The starting design was a 92-residue minibinder that lay with its beta sheet against a glutaredoxin-like protein from Pucciniales, touching mostly loops. All structures and binding outcomes here came from prediction, not from experiment.

Target: MSLGSTKAILINNLRPNLTLFTAPHCTLCNVFRTELLKLKDSSTYPYNQFQLSYYNIRDSSLEDHKLYRRAYQYDIPVLHLDGKELMRHRLDIKLLTQRLREWHQLAAKDTLGQSLYDSE

Starting design: MKKRRSKKRKLKSKDGTEFYIRLILDIDEETGDKMPNTFIETLDGEPIAQYGFEKDLKEVKELLKNNEPISDEDEDEDITFEELFELILKLQ

The two are predicted to dock like this:
Amino acid sequence: MSLGSTKAILINNLRPNLTLFTAPHCTLCNVFRTELLKLKDSSTYPYNQFQLSYYNIRDSSLEDHKLYRRAYQYDIPVLHLDGKELMRHRLDIKLLTQRLREWHQLAAKDTLGQSLYDSE
Amino acid sequence: MKKRRSKKRKLKSKDGTEFYIRLILDIDEETGDKMPNTFIETLDGEPIAQYGFEKDLKEVKELLKNNEPISDEDEDEDITFEELFELILKLQ
Repeated sequence: MSLGSTKAILINNLRPNLTLFTAPHCTLCNVFRTELLKLKDSSTYPYNQFQLSYYNIRDSSLEDHKLYRRAYQYDIPVLHLDGKELMRHRLDIKLLTQRLREWHQLAAKDTLGQSLYDSE
Repeated sequence: MKKRRSKKRKLKSKDGTEFYIRLILDIDEETGDKMPNTFIETLDGEPIAQYGFEKDLKEVKELLKNNEPISDEDEDEDITFEELFELILKLQ
């Protein structure tokens, strides 16, 4: 059974994955990151339960570096949710919390469906 | 629906190093919202620093003052580098 995917699915099903595309010496990036971290520290459960990672578009060792550098070099910071672009430049708290709410609603439906299925 | 204005100026430092300052102004034509961004670029066009706030623009002013202008490049034919910089300054 090729079930390394099962471990990855379990990890991904537990939290939304946010990726912030950034670079050194970017003041908008610093502000955006600070606001995300404040949200994570001060928001109510479960909306503060996201994974946050950073993609440095100037790090040539990273996967797909040329693609993201070309796409974003004049438009950072860019925020992705689960690999899909959500917003650019400045944090829209209302949009982010709406998308996190929707994410958790879908996760709750999947958990209920899996619970019924797992009783087999 | 969004318009981007961009101009760059080549500068030369006292030690002979050449670099670019690139001005960008993004305009949402439906809302009129304007977002400036200013970059320092290497000669091969790689942005290495980004400025987007009023305090950062003071640093850009100092760079423009303290380095020898060589040329203005990347054509938005409807505006000069000086005109674009003045627009960006007025947004503060």

The binder's R22, I24, F39 and E41 gathered around the target's Y74, while Q50, on the fourth strand, paired backbone to backbone with the target's H25. Salt bridges ran from the binder's R4 and E46 to the target's D75 and R69, respectively.

Round 1 tried R4->A, D26->W and E46->I, replacing both salt-bridging residues and an aspartate near the target's like-charged D75. This binder was predicted to bind more weakly than the starting design and had no reliable pose. Losing two charge pairs probably outweighed any relief from repulsion.

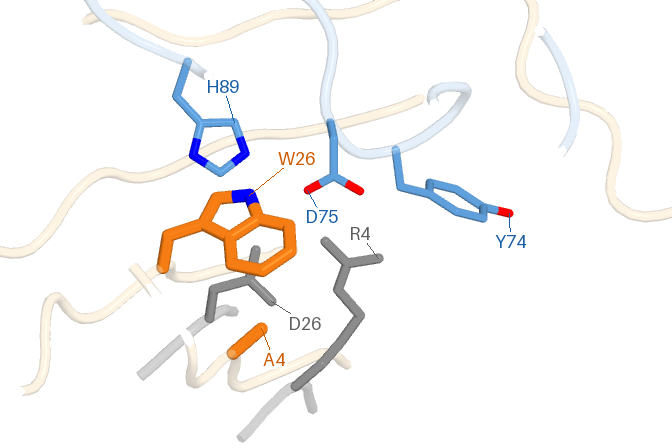
D26->W and R4->A near the target's Y74, D75 and H89, with old side chains gray, new ones orange and target residues blue. Throughout, dashed lines are the polar contacts of just the one model drawn; a bond that most other predictions lack is treated as absent in the text.

Round 2 combined R22->F, E46->W and P47->G. R22 had hydrogen-bonded to the target's Y74, E46 had paired with its R69, and P47 had rested on its Q73 and Y74. Predicted binding was worse, with no clear placement. The aromatics could not reproduce the charged residues' interactions, and glycine may have loosened the loop.

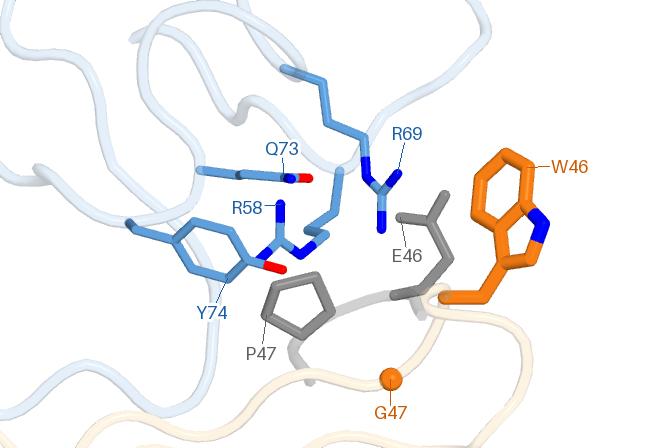
E46->W and P47->G with the target's R58, R69, Q73 and Y74.

Round 3 made E41->M, removing a hydrogen-bond partner of the target's Y74, and F53->V, shrinking a loop residue that lay on its L28 and V31. Predicted affinity fell sharply and the pose became uncertain. The missing hydrogen bond was one possible cause, but the two mutations could not be separated.

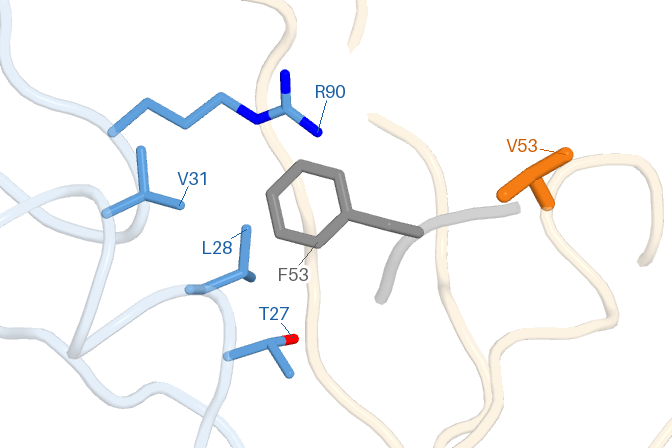
F53->V, laid onto the earlier pose, with the target's T27, L28, V31 and R90.

Round 4 tried E41->Y, E46->D and P47->I, at positions touching the target's Y74, R69 and Q73/Y74, respectively. The modelled interaction was favoured, and this became the working design. Y41 still hydrogen-bonded to Y74, D46 kept the salt bridge, and I47 covered Q73 and Y74. The pose shifted: the binder's K3 took over D75 from R4, G52 gained a backbone hydrogen bond to the target's T27, and R22 and F53 lost some packing. Keeping the polar partners while adding a larger hydrophobe may have helped.

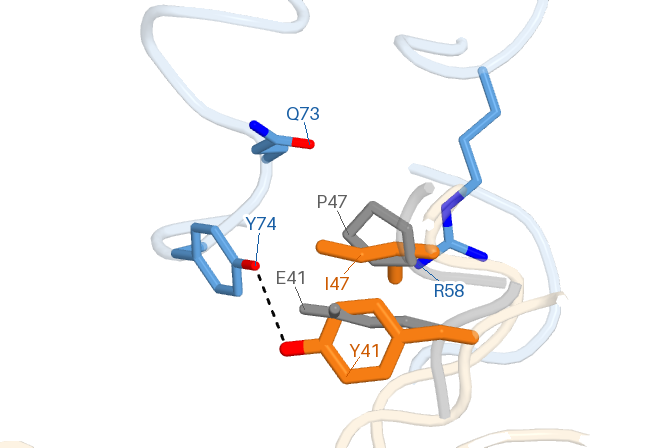
P47->I and E41->Y with the target's R58, Q73 and Y74.

Round 5 paired R22->L, now only grazing the target's Y74, with F81->D, in a helix without steady target contact. The modelled complex was strongly destabilized and had no dependable pose. Contacts explained little, though a charge replacing phenylalanine could have upset the binder's fold.

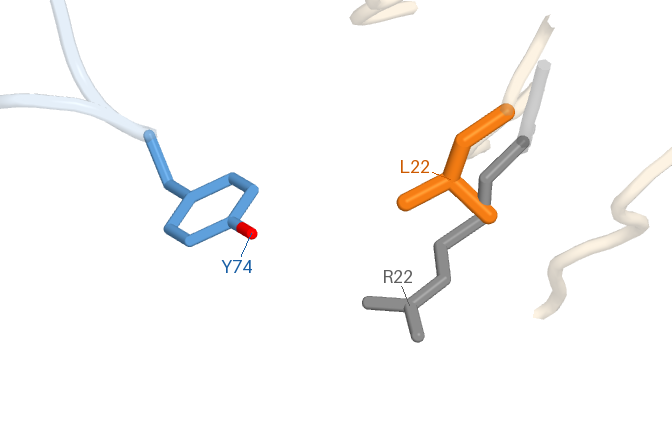
R22->L, laid onto the earlier pose, beside the target's Y74.

Round 6 introduced M1->H and A49->W. M1 had brushed the target's H89, and A49, on the fourth strand, its H25 and R58. This binder was expected to bind far more weakly than the working design, and its placement was unresolved. Tryptophan may have been too bulky there.

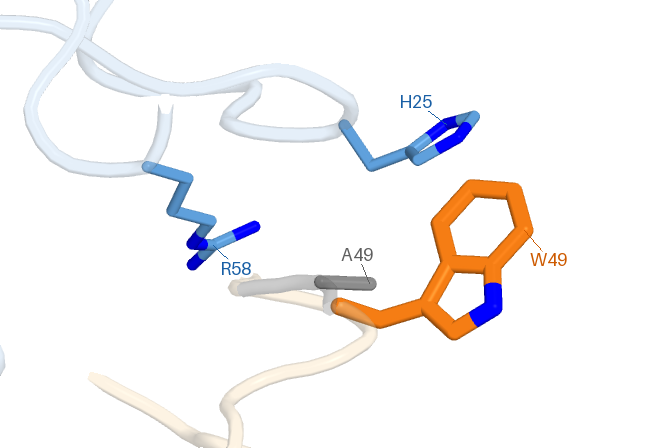
A49->W with the target's H25 and R58.

Round 7 tried R5->K, I47->V and Q92->F. R5 had skimmed the target's Y74, I47 had covered its Q73 and Y74, and Q92 had no lasting contact. Predicted binding was much worse, without a trustworthy pose. Trimming I47 may have cost packing, though that seemed little to explain such a drop.

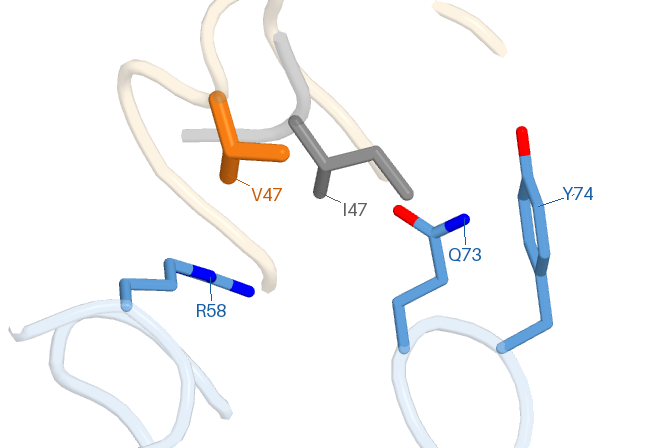
I47->V, laid onto the earlier pose, with the target's R58, Q73 and Y74.

Round 8 combined D26->E, near the target's D75, with Q50->N and F85->L. Q50 had lain on the target's C26 and hydrogen-bonded to the backbone of its H25, T27 and I76, while F85 had no steady contact. Computed affinity fell steeply, leaving no settled pose. Asparagine may have been too short to reach I76.

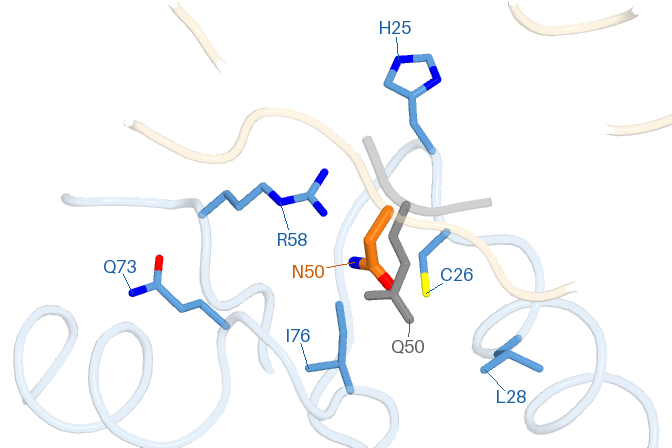
Q50->N, laid onto the earlier pose, with the target's H25, C26, L28, R58, Q73 and I76.

Round 9 made F39->S, removing a ring from the target's Y74, and Q50->M, replacing the amide that reached its I76 backbone. The predicted interaction was heavily disfavoured, with no convincing placement. Probably serine was too small and methionine could not supply the hydrogen bond.

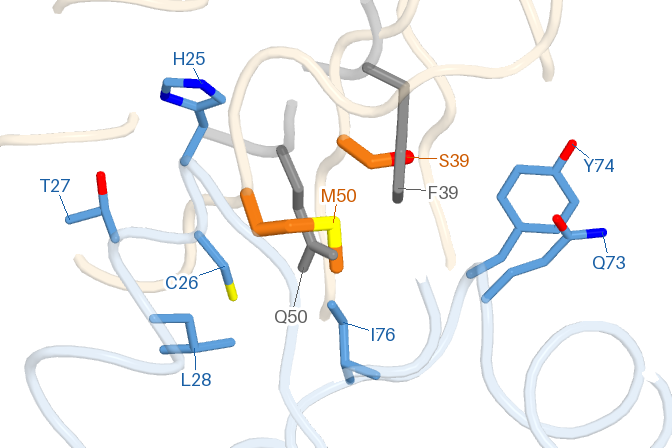
Q50->M and F39->S with the target's H25, C26, T27, L28, Q73, Y74 and I76.

Round 10 tried Y41->E, at a hydrogen-bond partner of the target's Y74, and A49->Y, where alanine had hardly reached its H25 and R58. The modelled complex was stabilized, making this the working design. Y49 packed on H25 and E41 kept the bond to Y74. The binder's R22 re-engaged Y74 and R4 reclaimed D75 from K3, while I48 lost a backbone hydrogen bond to R58. A ring smaller than tryptophan may have suited H25, although the return to glutamate could also have contributed.

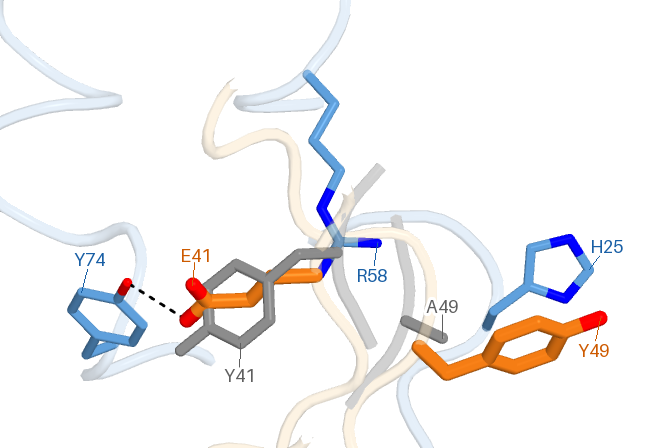
Y41->E and A49->Y with the target's H25, R58 and Y74.

Round 11 combined R4->F, N37->R and Q50->L. R4 had paired with the target's D75, N37 had grazed its L28, and Q50 had bonded to its I76 backbone. This binder was predicted to bind far more weakly. R37 reached the target's L28, Y74, D75 and H89, and L50 kept the backbone pairing, but F4 made no steady contact. The hydrogen bond to I76 vanished and the binder's F53 lost its packing, losses that apparently outweighed the gains.

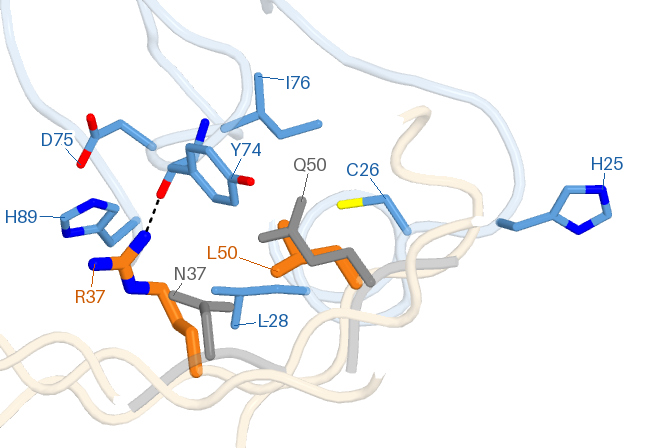
Q50->L and N37->R with the target's H25, C26, L28, Y74, D75, I76 and H89.

Round 12 tried I47->E, Y49->A and G52->K. I47 had been packing on the target's R58, Q73 and Y74, Y49 on its H25, and G52's backbone had bonded to its T27. Expected binding was far worse, and no pose was credible. Stripping two packing side chains and crowding a glycine site were plausible causes.

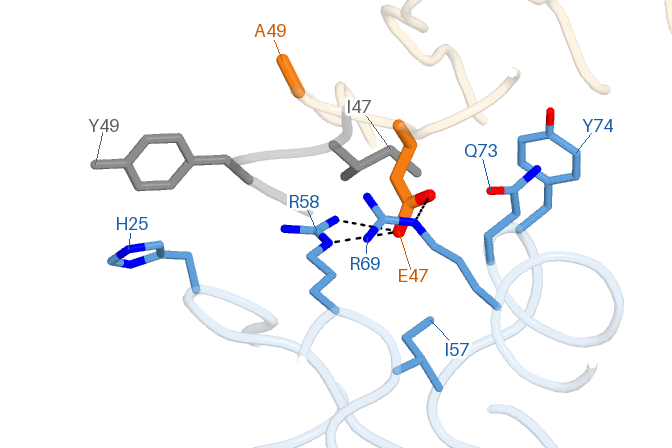
I47->E and Y49->A with the target's H25, I57, R58, R69, Q73 and Y74.

Round 13 swapped two aromatics with F39->M and F53->L. F39 had sat against the target's Y74, and F53 against its T27, L28 and V31. Predicted affinity dropped sharply, with the pose in doubt. Methionine may have matched Y74 less well than a flat ring.

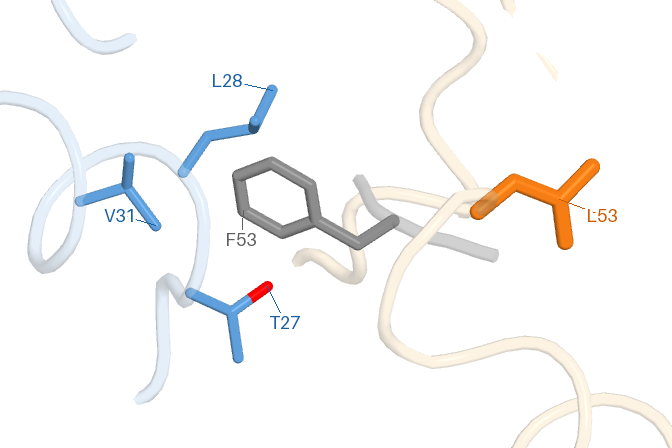
F53->L with the target's T27, L28 and V31.

Round 14 paired D26->E, beside the target's D75, with I47->L, against its R58, Q73 and Y74. The computed interaction was strongly disfavoured and no pose stood out. Glutamate may have pushed negative charge closer to D75, or leucine's different branching may have fitted poorly.

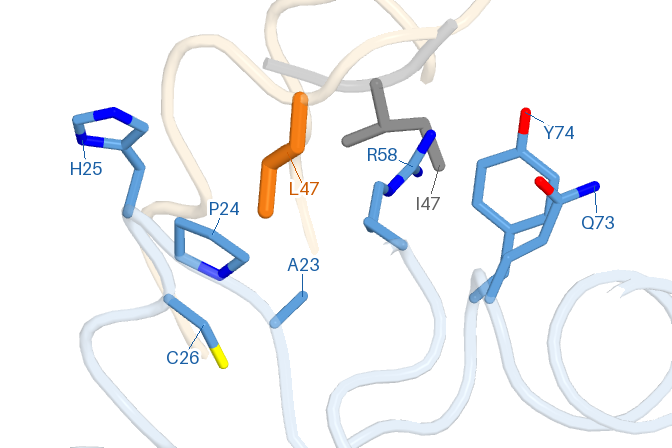
I47->L with the target's A23, P24, H25, C26, R58, Q73 and Y74.

Round 15 made N37->V, at a faint contact with the target's L28, and D56->H, at a first-helix residue hydrogen-bonded to its T27. The modelled complex was greatly destabilized and could not be placed reliably. Histidine may have been a poor substitute for a compact carboxylate.

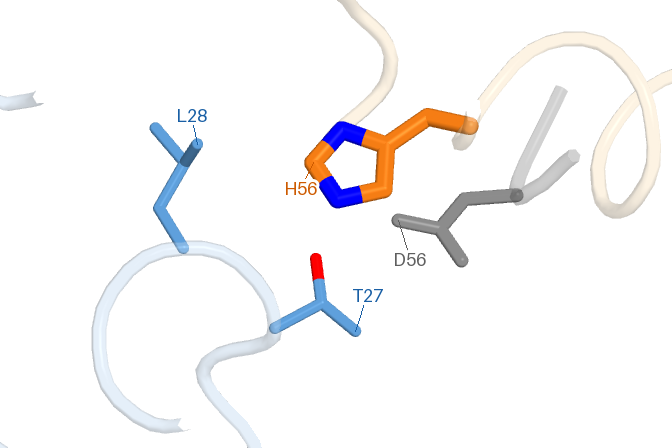
D56->H, laid onto the earlier pose, with the target's T27 and L28.

Round 16 tried F39->Y, against the target's Y74, and D46->E, at the salt bridge to its R69. This binder was predicted to bind more weakly than the working design. Both contacts survived, and Y39 added a hydrogen bond to the Y74 backbone, so the contacts did not explain the decline.

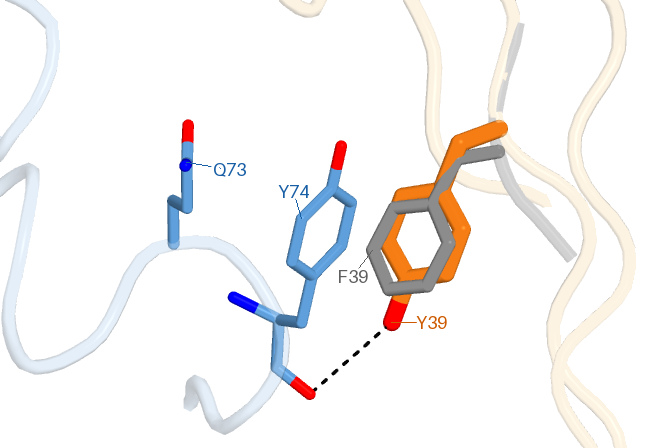
F39->Y with the target's Q73 and Y74.

Round 17 combined N37->S, F53->T and D56->Y, all facing the target's helix at T27, L28 and V31. N37 had grazed it, F53 had packed on it, and D56 had hydrogen-bonded to T27. Predicted binding was worse. S37 and T53 made no steady contact and Y56 packed without the hydrogen bond, losses that the binder's M35, newly touching L28, apparently did not offset.

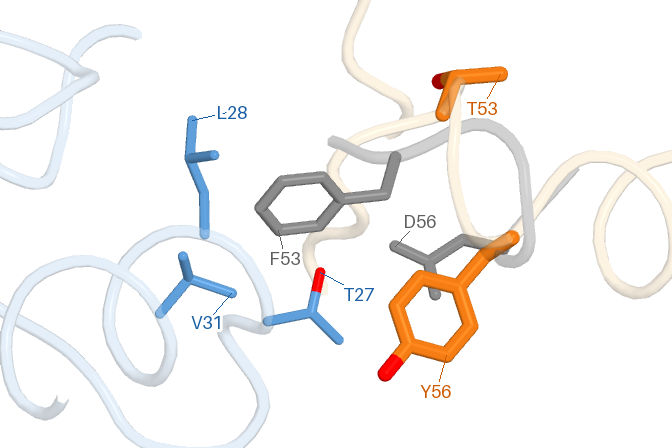
F53->T and D56->Y with the target's T27, L28 and V31.

Round 18 tried I48->L, which had only brushed the target's P24, H25 and R58, and F53->V, on its T27, L28 and V31. Predicted affinity rose, and this became the working design. L48 remained marginal and V53 touched only T27 and L28, so the contacts gave no clear reason. The result suggested that valine at 53 was tolerable and that E41->M or the different background had mattered in round 3.

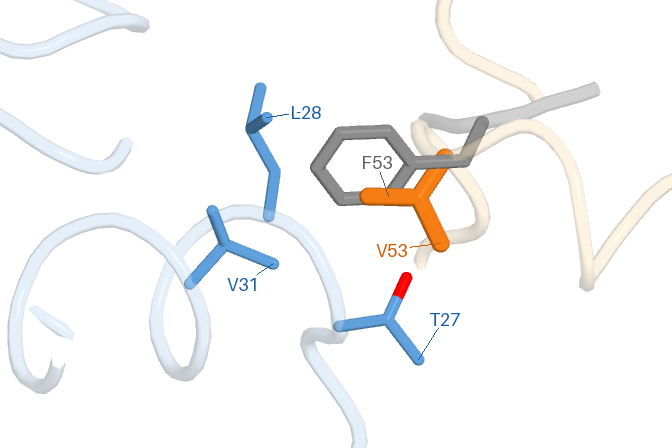
F53->V with the target's T27, L28 and V31.

That variant was the best overall, carrying E46->D, P47->I, I48->L, A49->Y and F53->V. It was predicted to bind far better than the start, with a confidently modelled interface.

Final design: MKKRRSKKRKLKSKDGTEFYIRLILDIDEETGDKMPNTFIETLDGDILYQYGVEKDLKEVKELLKNNEPISDEDEDEDITFEELFELILKLQ

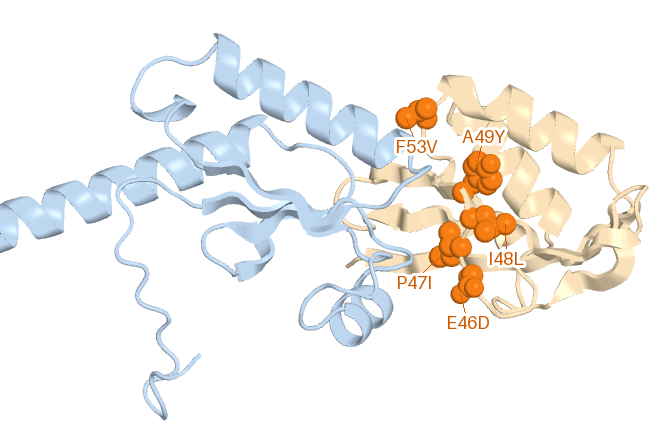
The whole final complex, with the target pale blue, the binder pale orange and side chains that differ from the start as orange spheres.

The predictions favoured surrounding the target's Y74 with the binder's R22, I24, F39 and I47, plus a hydrogen-bonding side chain at 41. Along the target's H25 to T27, they favoured backbone contacts from Q50 and G52, tyrosine at 49, and glutamine's reach from 50 to the I76 backbone. The target's T27 and L28 suited a hydrophobe at 53, with D56 bonding to T27. At the edges, R4 and D46 complemented the target's D75 and R69, and M35 covered its H89 and R90.

Variants that removed those charge pairs, altered F39, Q50 or D56, replaced I47, or lengthened D26 all fared worse in the predictions. Since every round changed several residues together, those were cautions about combinations rather than verdicts on single mutations.